User: The target is a pyridoxamine 5'-phosphate oxidase family protein from Actinomycetota.

Target sequence: MIDADMRLIVEAAKLTFVATVRPDGSPSLSPKASARVYDDEHIAFMNIASPGTIENLTADPRIEMNTVDIFRRRGYRFTGTAAIHDRESPVYQWLHSWLLDLNGPGYPAHEAVLVHVDRVQPIMSPAYAFGGGDETALVAEWSKKYQAGQSEMEKM

Starting minibinder: SAADGMSEEDKQEFIAELLFAYRHRGMMKAIAIVMLSAFGDDAEGIVEAIENDDEEALKEFQKELFSS

The two are predicted to dock like this:
């Protein structure tokens, strides 16, 4: 289900936005910086600061995830179901060991969320249909644009 | 700001995830600064720490944001 390009995009995007269902049926959207592909059917992320996401998933396990590489201007929508895993689970330990390699246990990492992916749909910039679709050129262009945007913010 | 209308809990969550992305996922500094700047005063110290490459300050901010 999850191929090499999907793995590349999840890693490159840095943020994945997860949609969950609140107890009242309304949508909730939360960013996740710790999303990683666990295997060819699962994506996992750590609950670091999102108790609302855990509450929603506990009541209704449906989840959708948007992962978009803002340089490549493309990504994927992953649809599936989530299971909450505690500190003793392999998926928690796998995510937590990755976090410890970077920073150590400076704060609690509460639960791991393991998402079984049922469906994947590509997300593509119109540039791929109307602009010739040169990914290398898009990466170069957007790298420059984001750097220029920072310069404009600093002039304010 | 772009964050107007968010609950304080939602703002802190977004700020925490952005800082994590910058420190641990290799998010481009320019992107992190732009996105965090949308939170105004709530992220001002974090933006300054990123601009100054003040890793000790960033570790303290991350610890505070993720404290239970």
């Amino acid at each position: 289900m999850i191929d090499a390009d999907m793995r590349l995009i999840v890693e490159a995007a840095k943020l994945t936005f997860v949609a969950t269902v609140r107890p009242d049926g309304s949508p909730s959207l939360s960013p996740k910086a710790s999303a990683r592909v666990y295997d060819d059917e699962h994506i996992a992320f750590m609950n670091i600061a999102s108790p609302g996401t855990i509450e929603n998933l506990t009541a209704d396990p449906r989840i959708e995830m948007n992962t978009v590489d803002i340089f490549r201007r493309r990504g994927y929508r992953f649809t599936g179901t989530a299971a909450i895993h505690d500190r003793e689970s392999p998926v928690y330990q796998w995510l937590h060991s990755w976090l410890l390699d970077l920073n150590g246990p400076g704060y609690p990492a509460h639960e791991a969320v393991l998402v079984h992916v049922d469906r994947v749909q590509p997300i593509m910039s119109p540039a791929y249909a109307f602009g010739g679709g040169d990914e290398t050129a898009l990466v170069a262009e957007w790298s420059k644009k984001y750097q220029a945007g920072q310069s404009e913010m600093e002039k304010m | 700001s772009a964050a107007d209308g968010m609950s304080e809990e939602d703002k802190q969550e977004f700020i925490a995830e952005l800082l994590f992305a910058y420190r641990h996922r290799g998010m481009m500094k320019a992107i992190a600064i732009v996105m965090l700047s949308a939170f105004g005063d709530d992220a001002e110290g974090i933006v300054e720490a990123i601009e100054n490459d003040d890793e000790e300050a960033l570790k303290e901010f991350q610890k505070e944001l993720f404290s239970s």

All structures and binding changes here come from a computational model, not from measurement.

What does A21W do in the binder's first helix?

Expert: It is predicted to destabilize the complex severely. A21 rests against target L15, whereas the tryptophan mutant cannot be placed reliably on the target. There is probably too little room for a large ring. The starting design remains the current lead.

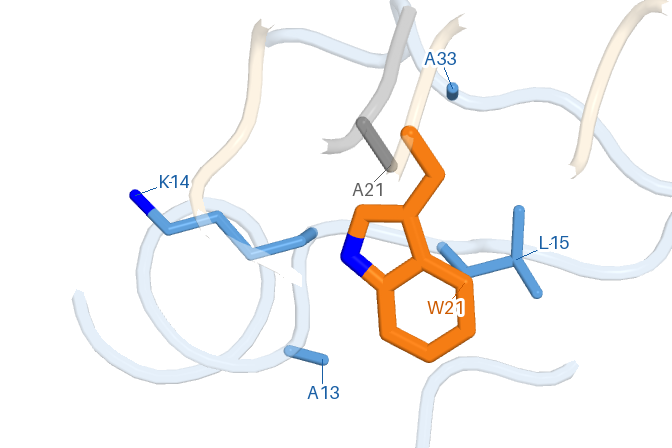
A21W, with the old side chain gray, the new one orange, and target A13, K14, L15 and A33 blue. These views use one predicted model apiece and draw its polar contacts as dashes; some don't hold up in repeat predictions, and the text doesn't count them.

User: What about G26Y, in the loop after that helix?

Expert: This is predicted to be very damaging and is dropped. G26 only grazes target K14, and the mutant has no dependable binding mode. The loop may need glycine's small size or backbone freedom.

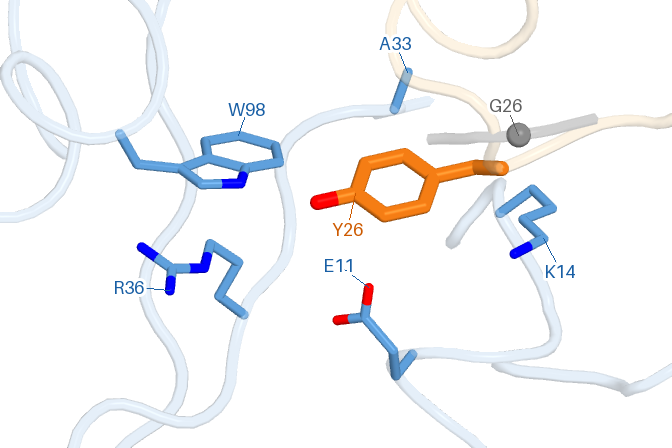
G26Y laid onto the earlier design's pose, near target E11, K14 and W98.

User: How does E13D fare in helix 1?

Expert: It is predicted to be harmless but brings no clear gain, so the current lead stands. Aspartate keeps glutamate's hydrogen bonds to target S30 and S50 and its salt bridge to K32. Either acid apparently reaches these partners.

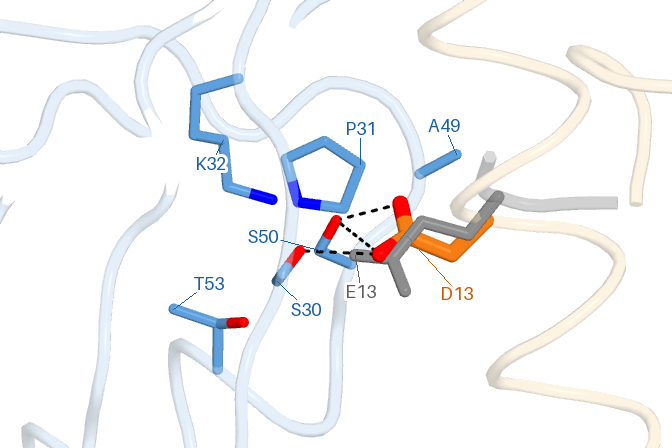
E13D beside target S30, K32 and S50.

User: And F66H, in helix 4?

Expert: Predicted binding is essentially unchanged, and F66 stays. Both rings lie against target I48 and Y107, with histidine exchanging A49 for P108. This patch seems to accept a more polar ring.

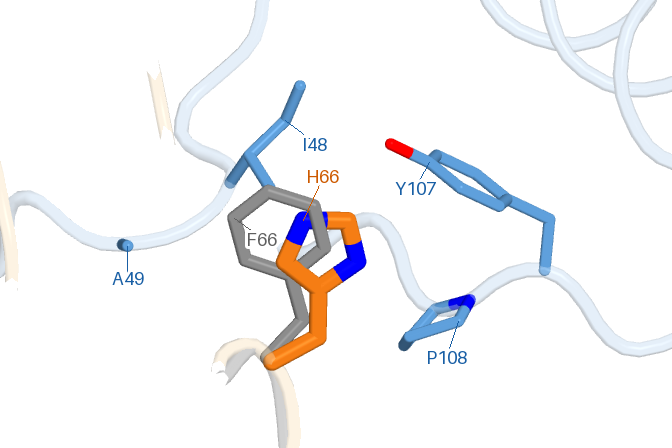
F66H with target I48, A49, Y107 and P108.

User: What happens with E13D/H24Q, both in helix 1?

Expert: The pair is predicted to be tolerated, without displacing the current lead. Binder D13 again preserves the polar contacts. Q24 sits against target L102 and N103, as histidine does, and hydrogen-bonds to N103 with no evident benefit.

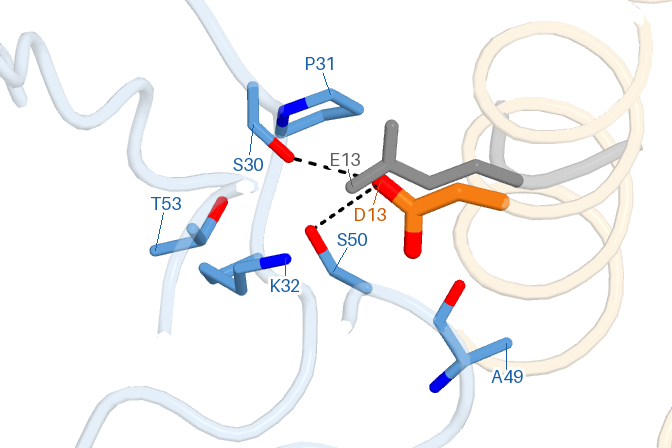
The E13D substitution of this pair, near target S30, K32 and S50.

User: What does R25W/I31T do across helices 1 and 2?

Expert: This mutant is predicted to bind much more weakly and is discarded. In the current lead, R25 forms a salt bridge with target E11, hydrogen-bonds to the A33 backbone and touches K14 and W98. Binder I31 meets target I70, F71 and Y146. No reliable arrangement emerges for the mutant, so lost charge, added bulk or lost hydrophobic contact could each be responsible.

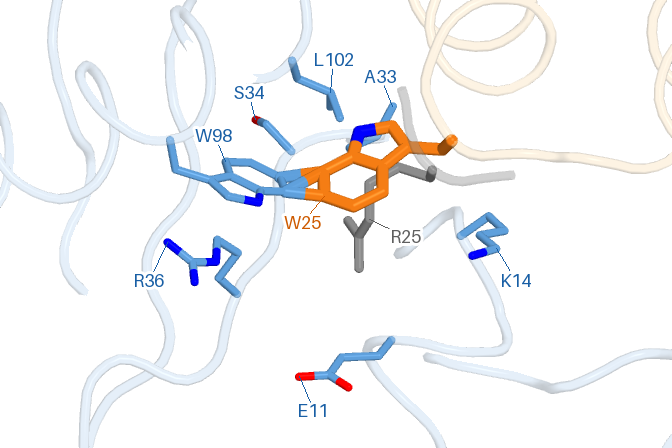
R25W among target E11, K14, A33 and W98.

User: And M28S/M35V, in the loop and helix 2?

Expert: Together they are predicted to be very harmful, so both methionines stay. Binder M28 contacts target F71 and Q147, while M35 just brushes target L15. The mutant's placement is uncertain. Shorter side chains may give up useful packing, but neither substitution can be singled out.

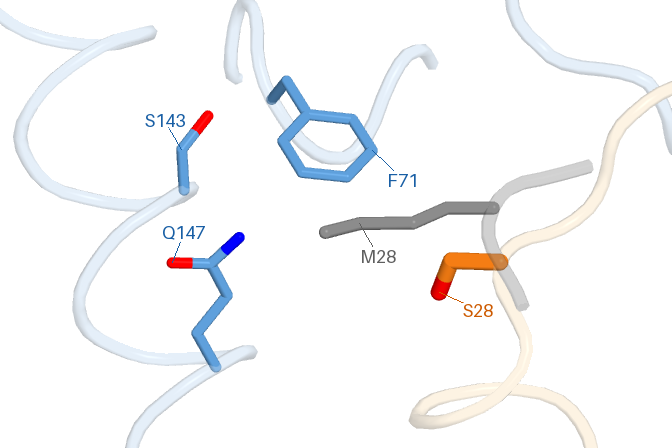
M28S near target F71, S143 and Q147.

User: What about the helix 1 neighbors E13D/F14W?

Expert: They are predicted to stabilize the complex, and this mutant becomes the current lead. W14 keeps phenylalanine's contacts with target F17 and P31, reaches L29 and hydrogen-bonds to its backbone. Binder D13 retains its partners. Elsewhere, binder E9 bonds to the target G52 backbone and D10 pairs with target R22, while M28 leaves target F71.

Since E13D alone is neutral, the gain probably comes from tryptophan, whose larger ring also carries a hydrogen-bond donor.

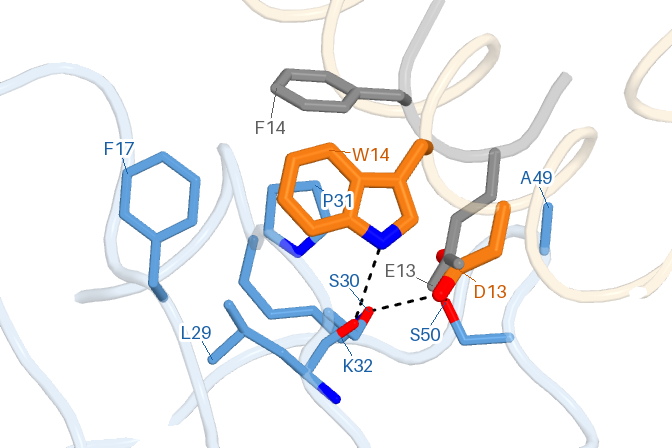
E13D/F14W with target F17, L29, P31, K32 and S50.

User: How does F20M fare, further along helix 1?

Expert: It is predicted to be helpful and joins the current lead. Methionine keeps the contacts with target A33 and I48 and trades L99 for Y107. Binder H24 switches its hydrogen bond from target N103 to Y107, while binder D10 loses its salt bridge. A flexible hydrophobic chain may fit here more easily than a rigid ring.

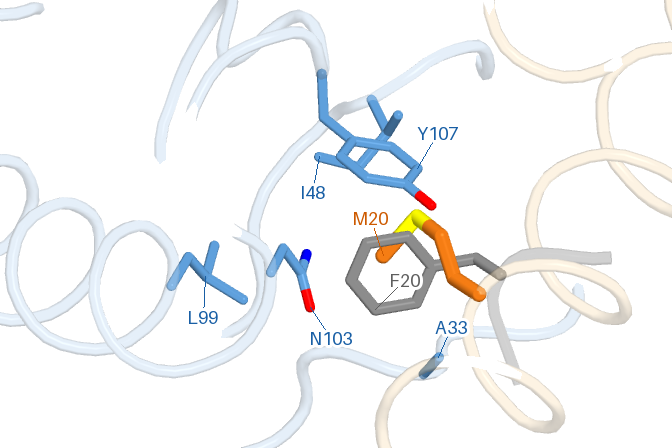
F20M among target A33, I48, L99 and Y107.

User: What does M28P/A30L do where the loop enters helix 2?

Expert: The pair is predicted to be advantageous, and both are carried forward. Binder position 28 shifts from target Y146 and Q147 to I70, F71 and Y146. Where alanine touches target Q150, L30 reaches target G149 and M153. Binder K29 also meets M153, and D10 regains target R22, though R25 loses its salt bridge to target E11.

Proline may steady the loop while leucine covers more hydrophobic surface, but their contributions cannot be separated.

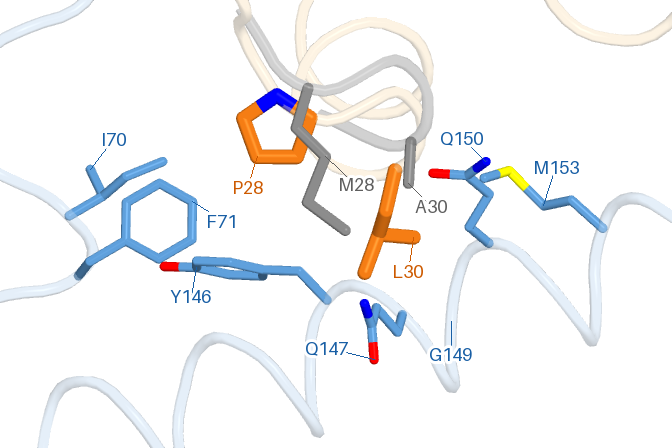
M28P/A30L with target I70, F71, Y146, G149 and M153.

User: And E17S/Q62I, in helices 1 and 4?

Expert: This mutant is predicted to bind more weakly, so neither is kept. Binder E17 lies along target P31 and K32 and hydrogen-bonds to the A33 backbone, whereas serine reaches only P31, bonding to its backbone. Binder position 62 touches target Y107 either way. Serine's shorter reach is a plausible cause, though isoleucine could contribute.

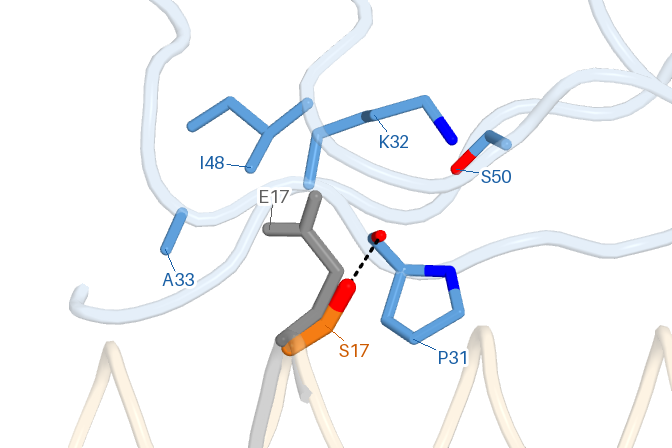
E17S beside target P31, K32 and A33.

User: Back in the loop, what about G26D?

Expert: It is predicted to destabilize the complex greatly, and glycine stays. Its slight contact with target K14 gives way to a complex with no trustworthy arrangement, even though an acid might complement lysine. With tyrosine also disfavored, the likely constraint is space or backbone shape.

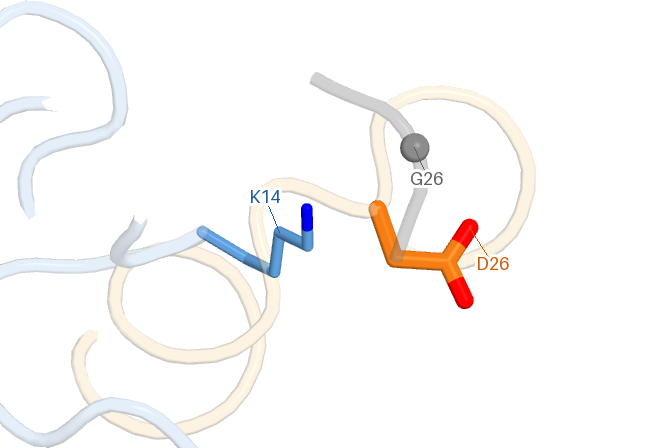
G26D laid onto the earlier design's pose, beside target K14.

User: What does R25M do at the end of helix 1?

Expert: It is predicted to be harmful and is not adopted. In the current lead, R25 hydrogen-bonds to the target backbone at E11, A13 and A33. Methionine keeps the main-chain bond to target K14 and touches A33 and L102, but its side chain cannot donate hydrogen bonds, which probably explains the loss.

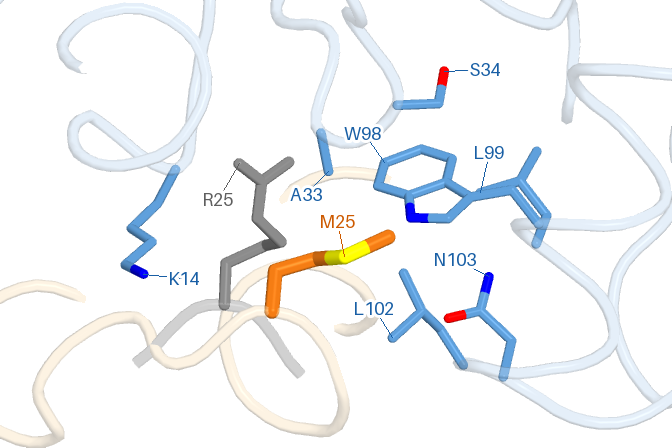
R25M near target K14, A33 and L102.

User: How about I31E in helix 2?

Expert: Much weaker binding is predicted, so I31 remains. Isoleucine rests on target Y146, while glutamate touches I70 instead. Binder R23 also loses a hydrogen bond to target Y107. Placing a charge against this hydrophobic patch is probably costly.

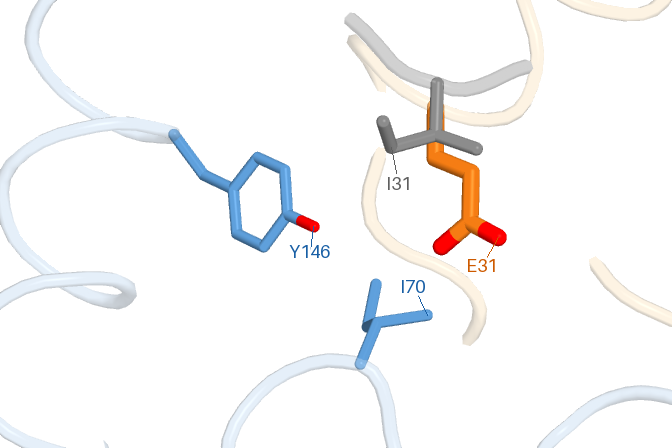
I31E with target I70 and Y146.

User: And R25K?

Expert: This mutant is predicted to bind more tightly and becomes the current lead. Lysine keeps the hydrogen bonds to target K14 and A33 and the contact with L102, but gives up the bonds to E11 and A13. Binder M20 gains contacts with target A33 and N103.

Taken with R25M, this suggests that a positively charged donor suits the site. The contacts do not fully explain lysine's advantage over arginine, although a slimmer chain may let its neighbors settle better.

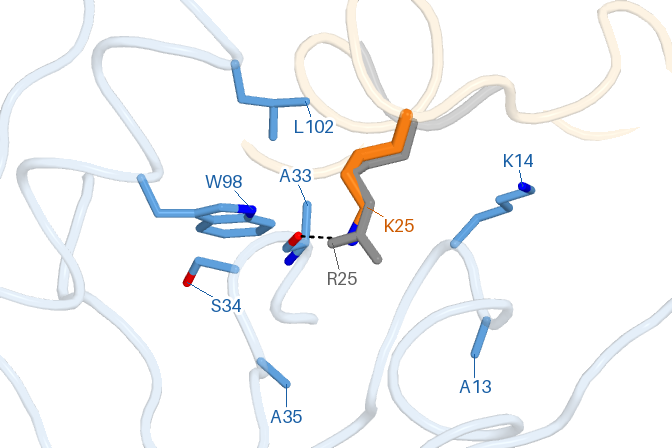
R25K among target A13, K14, A33 and L102.

User: What does D10E do, early in helix 1?

Expert: It is predicted to be neutral, and D10 is retained. Both acids form a salt bridge with target R22, whose flexible side chain presumably accommodates either length.

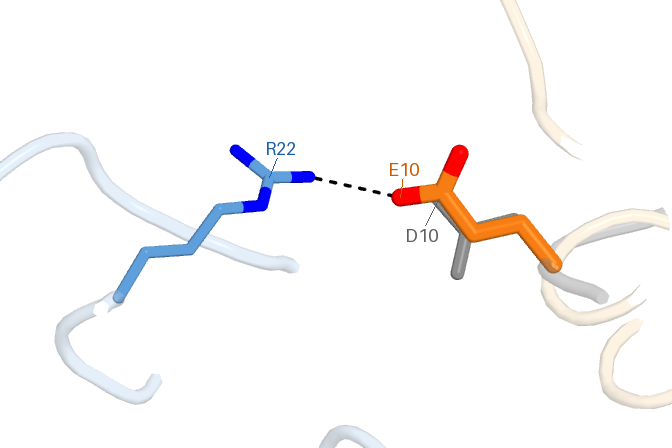
D10E beside target R22.

User: What about W14M?

Expert: The substitution is predicted to be highly damaging, so W14 stays. Methionine holds on to target P31 but loses F17 and L29, including the backbone hydrogen bond. Binder D13 also loses its bond to target S50. This surface appears to need a broad aromatic ring, and contacts gained elsewhere do not compensate.

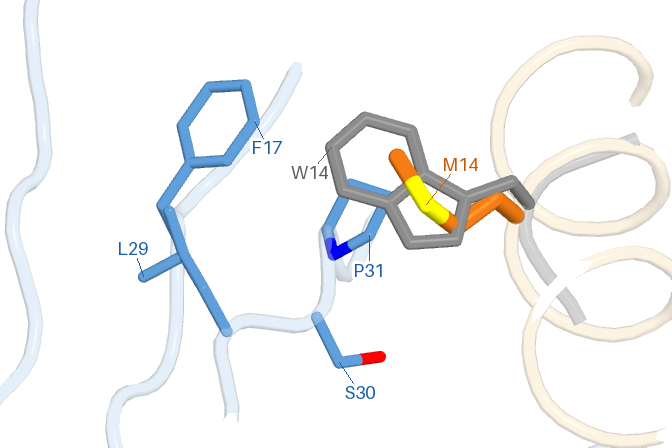
W14M with target F17, L29, S30 and P31.

User: And D13Q?

Expert: It is predicted to destabilize the complex strongly and is set aside. Glutamine still hydrogen-bonds to target S30 and S50, but the salt bridge to K32 disappears. Glutamate has a similar length and performs like aspartate in the starting design, so the missing charge is the likely cause.

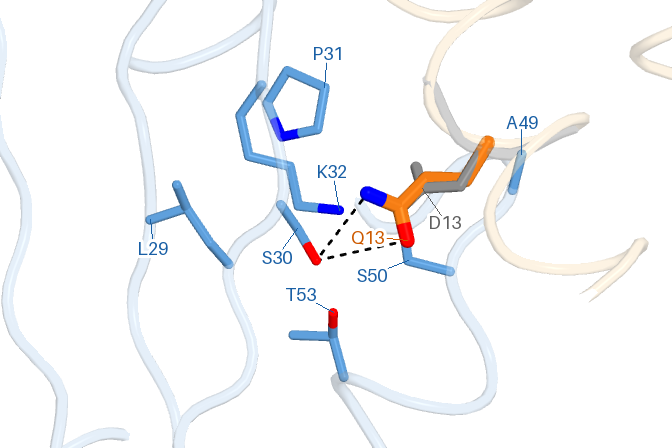
D13Q near target S30, K32 and S50.

User: Which design comes out best overall?

Expert: The one carrying E13D/F14W/F20M/R25K/M28P/A30L, which is predicted to bind far more tightly than the starting design.

Its sequence: SAADGMSEEDKQDWIAELLMAYRHKGMPKLIAIVMLSAFGDDAEGIVEAIENDDEEALKEFQKELFSS

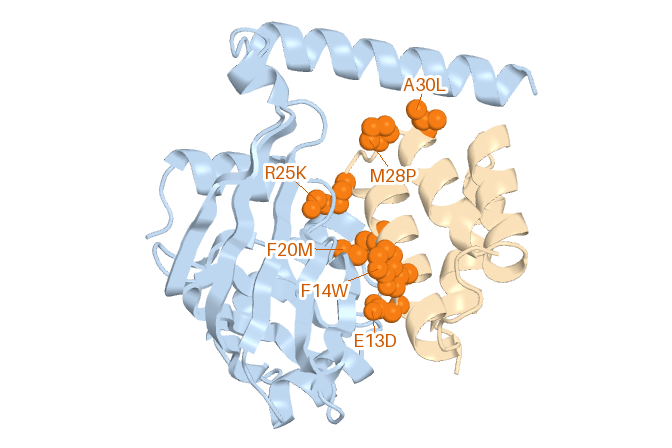
The whole final complex, with the target pale blue, the binder pale orange and side chains that differ from the start as orange spheres.

User: What does this target want from a binder?

Expert: Along binder helix 1, the predictions favor an acid at 13 to pair with target K32, and tryptophan at 14 to cover target F17, L29 and P31. They prefer methionine to phenylalanine at 20, and a positive hydrogen-bond donor at 25, best of all lysine, facing the target backbone. Glutamate at 17 also looks worth keeping, though that evidence comes from a double mutant.

In the loop and helix 2, they favor nonpolar side chains against target I70, F71, Y146 and M153, supplied by binder I31 and the P28/L30 pair. There is more latitude at binder position 10, which takes either acid, at 24, which takes histidine or glutamine, and at 66, which takes phenylalanine or histidine.

The predictions argue against bulk at binder position 21, replacing glycine at 26, removing the charge at 13 or 25, losing the ring at 14, and putting an acid at 31.